Interviewer: The starting design is an antibody Fv with these heavy and light chains: VH: EVQLVQSGAEVKKPGASVKVSCKASGYTGDSYLIHWVRQAPGQGLEWIGGILHGLGVTIYRRKFQGRVTMTADTSTSTVYMELSSLRSEDTAVYYCARKPSTDKDYWGQGTLVTVSS VL: DVQVTQSPSSLSASVGDRVTITCRSSQSIDDFFGLYGPSWYLHKPGKAPQLLIYETSNRASGVPDRFSGSGSGTDFTLTISSLQPEDFATYYCMQKYKFRFTFGQGTKVEIK

Its target is bacterial holo-[acyl-carrier-protein] synthase: MIKGIGIDIIEIKRMKDAVKKYGDNFLNKVFTPRELKYCRSRRALKFPELAVRFAAKEAYSKAIGTGITGFGRKQNGISWQEIEVVNEKSGKPRLTVRGKLSKKAHVSLSHSRDYAVASVYVEN

Predicted structure:
Amino acid sequence: MIKGIGIDIIEIKRMKDAVKKYGDNFLNKVFTPRELKYCRSRRALKFPELAVRFAAKEAYSKAIGTGITGFGRKQNGISWQEIEVVNEKSGKPRLTVRGKLSKKAHVSLSHSRDYAVASVYVEN
Amino acid sequence: EVQLVQSGAEVKKPGASVKVSCKASGYTGDSYLIHWVRQAPGQGLEWIGGILHGLGVTIYRRKFQGRVTMTADTSTSTVYMELSSLRSEDTAVYYCARKPSTDKDYWGQGTLVTVSS
Amino acid sequence: DVQVTQSPSSLSASVGDRVTITCRSSQSIDDFFGLYGPSWYLHKPGKAPQLLIYETSNRASGVPDRFSGSGSGTDFTLTISSLQPEDFATYYCMQKYKFRFTFGQGTKVEIK
Repeated sequence: MIKGIGIDIIEIKRMKDAVKKYGDNFLNKVFTPRELKYCRSRRALKFPELAVRFAAKEAYSKAIGTGITGFGRKQNGISWQEIEVVNEKSGKPRLTVRGKLSKKAHVSLSHSRDYAVASVYVEN
Repeated sequence: EVQLVQSGAEVKKPGASVKVSCKASGYTGDSYLIHWVRQAPGQGLEWIGGILHGLGVTIYRRKFQGRVTMTADTSTSTVYMELSSLRSEDTAVYYCARKPSTDKDYWGQGTLVTVSS
Repeated sequence: DVQVTQSPSSLSASVGDRVTITCRSSQSIDDFFGLYGPSWYLHKPGKAPQLLIYETSNRASGVPDRFSGSGSGTDFTLTISSLQPEDFATYYCMQKYKFRFTFGQGTKVEIK
């Protein structure tokens, strides 16, 4: 039984532009330290991987029907830092929610050169 | 130079389906997002949905969920919008469009679909 | 779902007039990207819509500088500083949110 489904698409260029404009302020507000570690390679950020994680958080909030409390709207919602994409040893992405692995949330990530897509479905 | 070329005008009866094509040329990316927008006579612009070619994603406006299907043919760089269970209020000019996060949009020329008894 | 309302629905003006059209959305758009905001379109019968302004205030390629956009939050404005004969058309604001588009109902600018 499915509680909800969410899909989000992010242009990878917009992720690049946001990081260029806002730097660590943006990165540290949206992504967890573990996510940032995964998305770095030596001295470079993996923008497709950042974009799919952003999209995954958006898709999750849509699937549960609450939206993400963005800048200035932190009431009754889930924050960016409370949703985390982690990877199993196999490479399969999973979600943690408020620090706990979600057994009922399932995530799929994909990207091309220009776009990143995440889909999330949540079981009852 | 990016161009979007749509199929020709259609006349349909209520209850039938219509399938409009949109061929992209001059595009070099491995994926692209095509939106469909219509304008009925005397009405404003109305977004129907979109298809992200190359990643297999469709997003439909709720009003059209269940009546619209968007598909793509990778080999011809063509996307299709099919609208079923046609009614007279579906009479409109249908546009496909590509709207990147840049200073340019690309729009097809429009396809008139007329639904009449 | 974001709702978008334009004002006015129509107006009459003369060549040389300053024209202001407003667009109000039912909810504020994510500001993490800093350039999210409505696009403005000009539409004439028999032609595809023409992009004028993207992301609140950026003029599209080839658009004259008499067109400007501004606003924040839920309230946005298109201004035509000196109306020209080719500017008589219907204008639409369009909000993009999570790759869903919502158009305002349009503002018809007619010659007085």

With each chain numbered sequentially, how does the antibody sit?

Designer: All structures and binding effects here are predictions, not experimental findings. Heavy L33, L52, L55 and V57 cover a largely hydrophobic patch around target I9, Y115 and V117, while heavy D30 and S31 meet the target loop at S112 and R113. Light F32 and F33 rest against helices, and light K96 and K98 form salt bridges with target E11 and E58. This is our initial template.

Interviewer: Would heavy L55->V be a step backward for this binder?

Designer: Yes, predicted binding worsens. Leucine in CDR-H2 lies against target H111, Y115 and V117, whereas valine makes no lasting contact. It is probably too short to reach them.

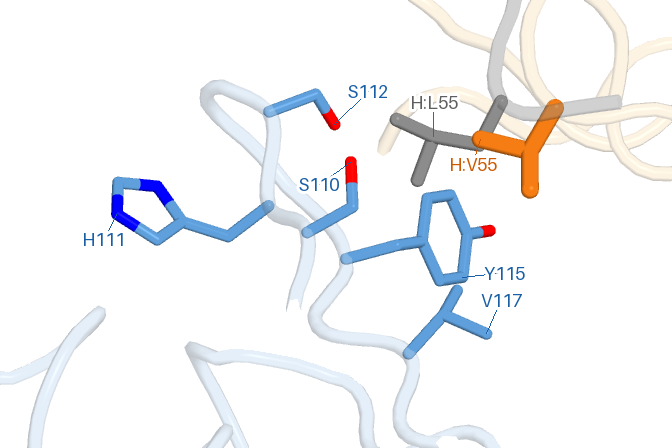
Heavy L55->V near target H111, Y115 and V117, with the old side chain gray, the new orange and target residues blue. Here and below, any dashes link polar atoms that lie close in one sampled model; the discussion ignores those that don't recur across predictions.

Interviewer: Tighter or looser binding after heavy L52->W?

Designer: Much looser, by prediction. Leucine sits against target I9 and Y115. The variant cannot be placed reliably, so crowding by the larger tryptophan is only a plausible explanation.

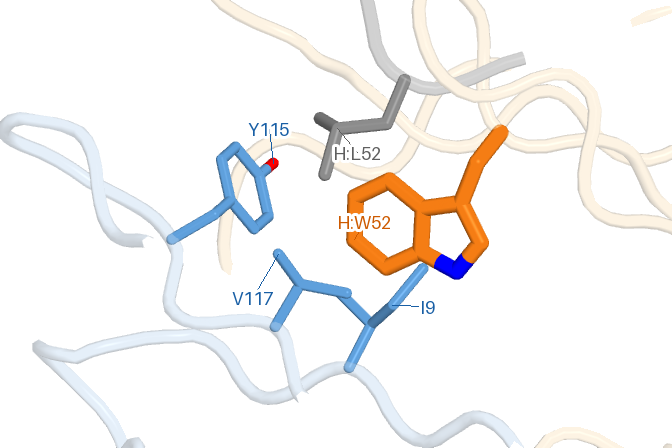
Heavy L52->W near target I9, Y115 and V117.

Interviewer: How does light D31->T look for binding?

Designer: Unremarkable, with predicted binding about unchanged. Neither residue at this CDR-L1 position holds onto the target, which may explain the tolerance. The template stays.

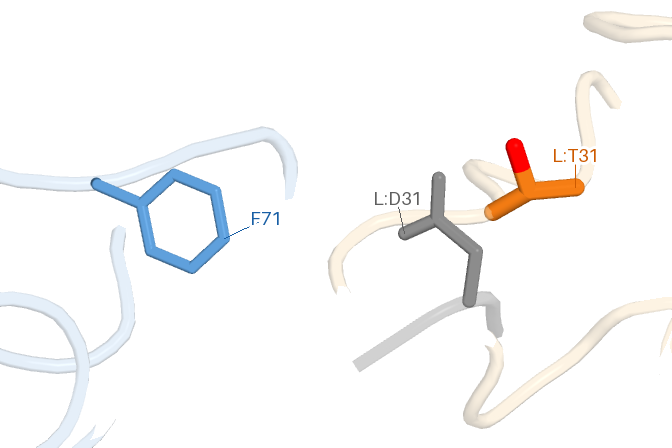
Light D31->T with target F71.

Interviewer: Will the target be bound less tightly after light D30->H and K98->R?

Designer: No, about equally tightly in the model. Light position 30 loses a glancing touch with target W80. Arginine at light 98 keeps the salt bridge to target E58 and adds one to D8, yet the pair brings no net benefit, and neither replacement is kept.

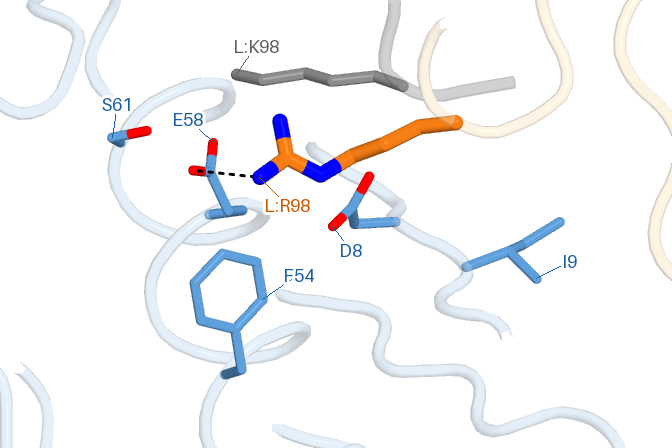
Light K98->R near target D8 and E58.

Interviewer: Would heavy G29->Y and L55->S with light F32->Y be a step backward?

Designer: Yes, predicted binding worsens sharply. In the template, heavy G29 grazes target R113, heavy L55 covers the Y115 patch, and light F32 meets target F26, K29 and V30. Serine may be too small at heavy 55, but with three replacements and no dependable pose, the cause is unresolved.

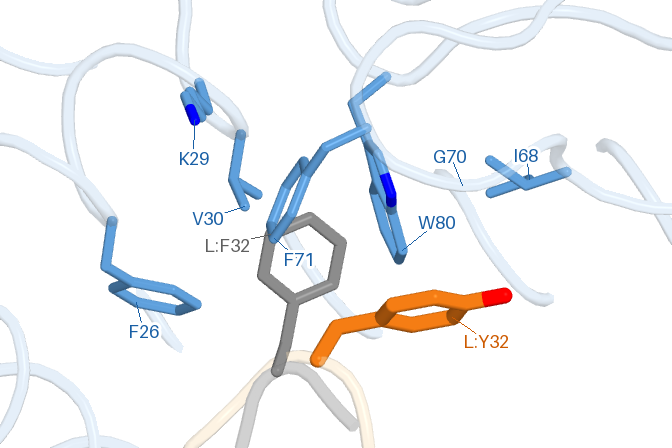
Light F32->Y near target F26, K29 and V30.

Interviewer: Tighter or looser after heavy G29->V and V57->Y?

Designer: Looser, the model says. Valine at heavy 29 finds no stable partner, while tyrosine extends position 57's contacts from target V117 to I7 and I9. However, heavy D30 and S31 lose their hydrogen bonds to the target loop, and heavy L52 leaves target I9. Those losses may outweigh the added packing.

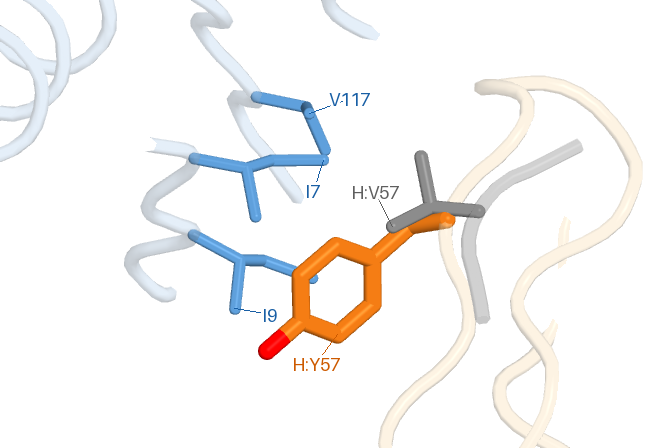
Heavy V57->Y near target I7, I9 and V117.

Interviewer: How do heavy S31->K and light G34->E look for binding?

Designer: Very poor; predicted binding deteriorates greatly, and no reliable pose emerges. Heavy S31 hydrogen-bonds to target S112 in the template, while light G34 has no persistent contact. Lysine might fit badly there, or the light loop might need glycine's flexibility.

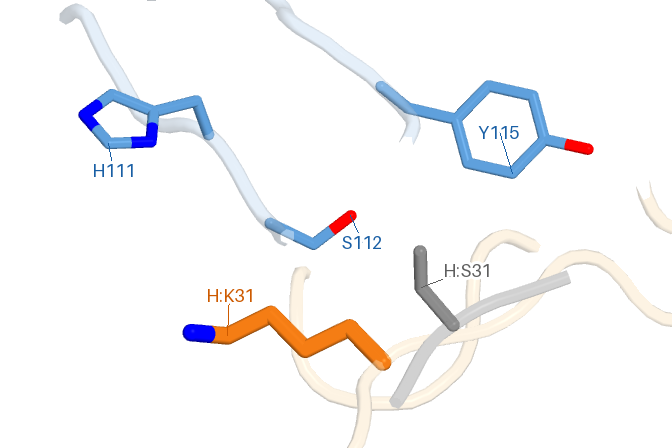
Heavy S31->K near target H111, S112 and Y115.

Interviewer: Will the target be bound less tightly after light F33->Y, K98->L and R100->H?

Designer: No, more tightly by prediction, and this variant becomes the template. Light 33 moves from target R14, M15, A18 and F54 to Y22 and F26, hydrogen-bonding to N25. Light 98 trades its salt bridge for packing against target E58 and K62. Histidine at light 100 makes no steady contact, but removes a positive charge near target K62. Light L35 also gains a backbone hydrogen bond to target R14. A reseated CDR-L1 and reduced repulsion could both help, though no single replacement can take the credit.

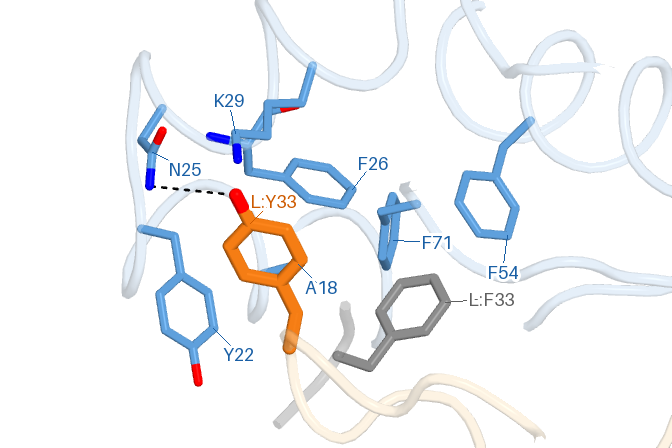
Light F33->Y near target A18, Y22, N25 and F26.

Interviewer: Would light K96->R be a step backward?

Designer: No, a predicted step forward, and it joins the template. Lysine here sits near the positive target R14 without its original bridge to E11. Arginine is also near R14, but restores that bridge and hydrogen-bonds to the target I9 backbone. Its longer reach and multiple donors probably let it serve both partners.

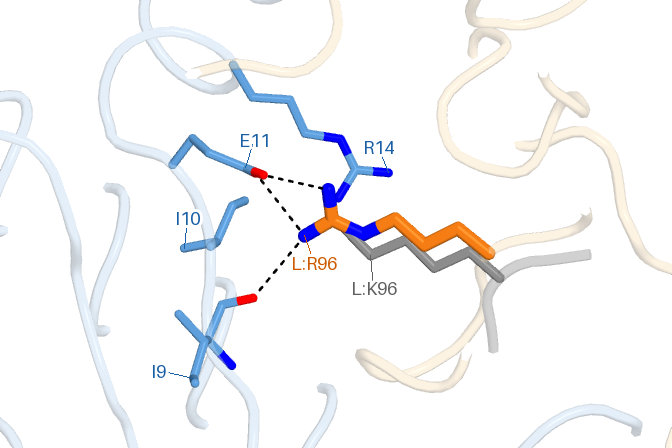
Light K96->R near target I9, E11 and R14.

Interviewer: Tighter or looser after heavy S31->D and G54->S?

Designer: Tighter in the model, so both carry forward. Aspartate keeps the hydrogen bond to target S112, adds bonds to the R113 and D114 backbone, and leans on Y115, while heavy D30 releases R113. A carboxylate suits backbone NH groups, apparently enough to offset the nearby negative charge of target D114. Heavy S54 only brushes target S112, though its share cannot be separated.

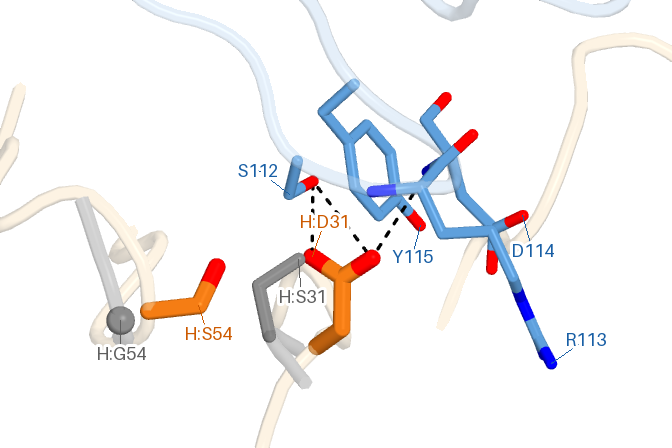
Heavy S31->D and G54->S near target S112, R113, D114 and Y115.

Interviewer: How does heavy L55->Y look for binding?

Designer: Unremarkable; predicted binding is about the same, and leucine stays. Leucine now spans target S110, H111, S112, Y115 and V117. Tyrosine retains V117 and hydrogen-bonds to S110 and the H111 backbone, but heavy D31 loses its bonds to the loop backbone. Gains and losses seem to cancel.

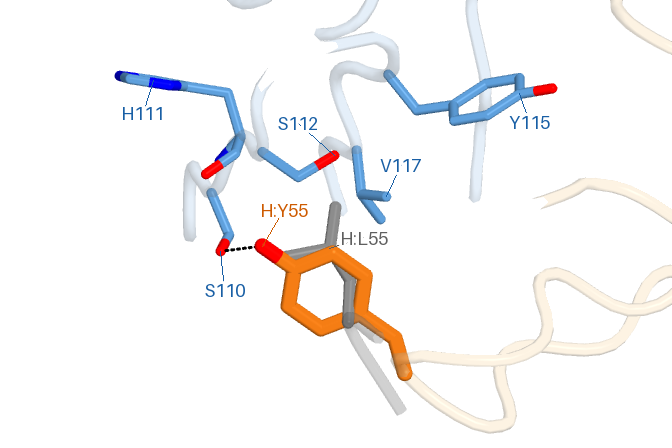
Heavy L55->Y near target S110, H111 and V117.

Interviewer: Will the target be bound less tightly after heavy L33->A with light Y33->F and F99->A?

Designer: Yes, less tightly, as modelled. Heavy 33 keeps target Y115 but loses I9, as does heavy L52. Light F33 retains tyrosine's neighbours and adds target K29, and light A99 still touches target I9, gaining a backbone hydrogen bond to D8. Thinner hydrophobic cover over I9 is a possible cause.

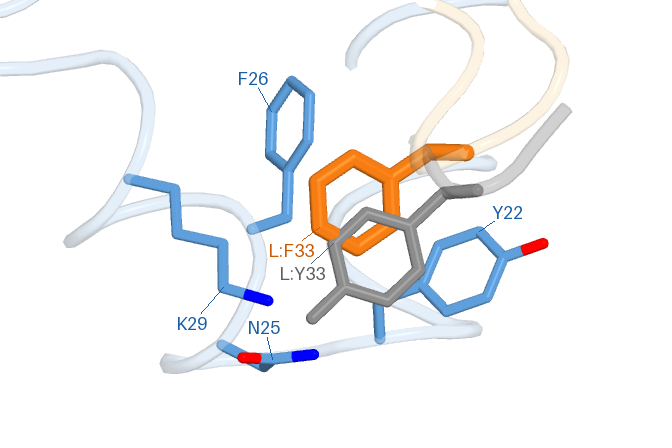
Light Y33->F near target Y22, N25, F26 and K29.

Interviewer: Would heavy D31->T be a step backward?

Designer: Yes, computed binding worsens. Threonine merely skims target Y115 and gives up the hydrogen bonds to S112, R113 and D114. This lone replacement supports the idea that aspartate's hold on that loop matters.

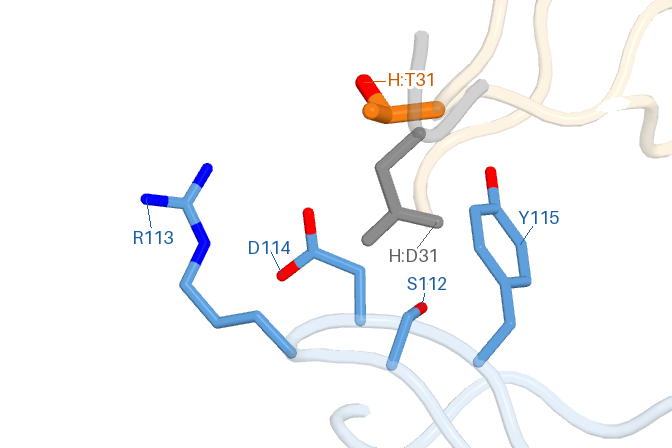
Heavy D31->T near target S112, R113, D114 and Y115.

Interviewer: Tighter or looser after heavy L55->G with light Y36->P and R96->S?

Designer: Far looser by prediction, with no trustworthy pose. The variant removes the leucine on the target's Y115 patch, the tyrosine against target E58 and W80, and the arginine bridging to target E11. Glycine and proline could also reshape the loops, so blame cannot be apportioned.

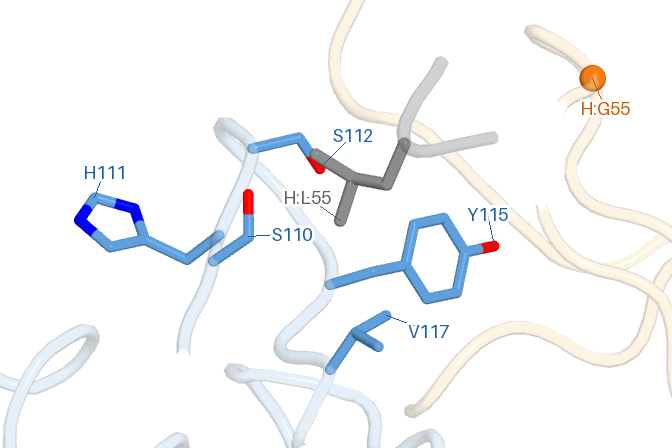
Heavy L55->G, with the variant laid onto the template's pose, near target H111, Y115 and V117.

Interviewer: How do light Y33->L and L98->E look for binding?

Designer: Very poor; expected binding deteriorates steeply. Leucine at light 33 keeps target Y22 but loses N25 and F26. Light 98 stops packing against target E58, instead touching K62 and hydrogen-bonding to S61. Losing the aromatic ring and putting an acid near target E58 could each contribute.

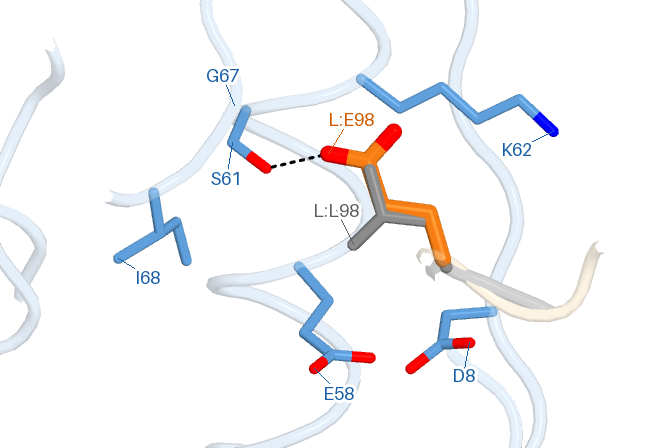
Light L98->E near target E58, S61 and K62.

Interviewer: Will the target be bound less tightly after light Y33->F, Y36->N and F99->M?

Designer: Yes, less tightly in the prediction. Light F33 again adds target K29, and light M99 stays on target I9. Asparagine at light 36 preserves the hydrogen bond to target E58 but loses tyrosine's packing against E58 and W80. Light I29 picks up those contacts, while heavy L33 loses target I9 and light F32 loses target F26. The redistributed packing may simply fit less well.

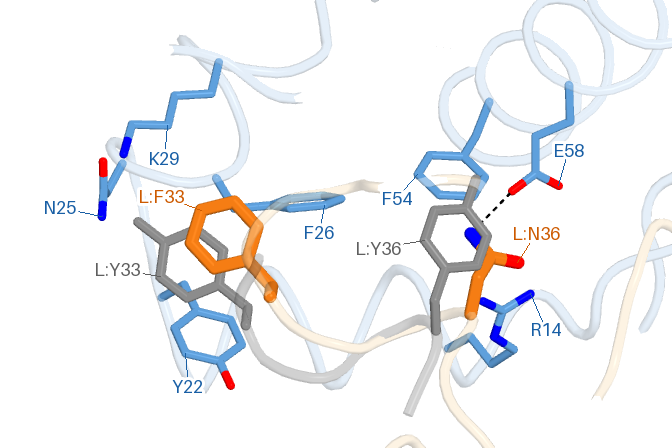
Light Y33->F and Y36->N near target Y22, F26, F54 and E58.

Interviewer: Which design comes out best overall?

Designer: The template carrying heavy S31->D and G54->S with light F33->Y, K96->R, K98->L and R100->H. It is predicted to bind far better than the start, with a confidently modelled interface.

Its sequence is: VH: EVQLVQSGAEVKKPGASVKVSCKASGYTGDDYLIHWVRQAPGQGLEWIGGILHSLGVTIYRRKFQGRVTMTADTSTSTVYMELSSLRSEDTAVYYCARKPSTDKDYWGQGTLVTVSS VL: DVQVTQSPSSLSASVGDRVTITCRSSQSIDDFYGLYGPSWYLHKPGKAPQLLIYETSNRASGVPDRFSGSGSGTDFTLTISSLQPEDFATYYCMQRYLFHFTFGQGTKVEIK

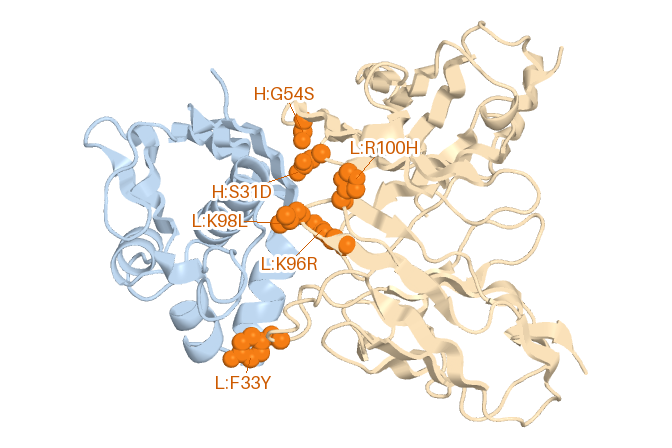
The final complex, with the target pale blue, the binder pale orange and side chains that differ from the start as orange spheres.

Interviewer: What does this target want from a binder?

Designer: The predictions favor hydrophobic cover over target I7, I9, Y115 and V117, supplied by heavy L33, L52, L55, V57 and I59 and light F99. They favor aspartate at heavy 31 for the target's S112 loop, and arginine at light 96 for target E11 and the I9 backbone. On the helices, the preferred design uses aromatic light F32, Y33 and Y36, alongside light L35 and L98, though none of these is varied alone.

They disfavor shortening heavy 55, tryptophan at heavy 52 and threonine at heavy 31. Less certainly, they argue against an acid at light 98 or removing the rings at light 33 and 36. Extra salt bridges or hydrogen bonds do not guarantee better predicted binding, especially when existing contacts are lost in exchange.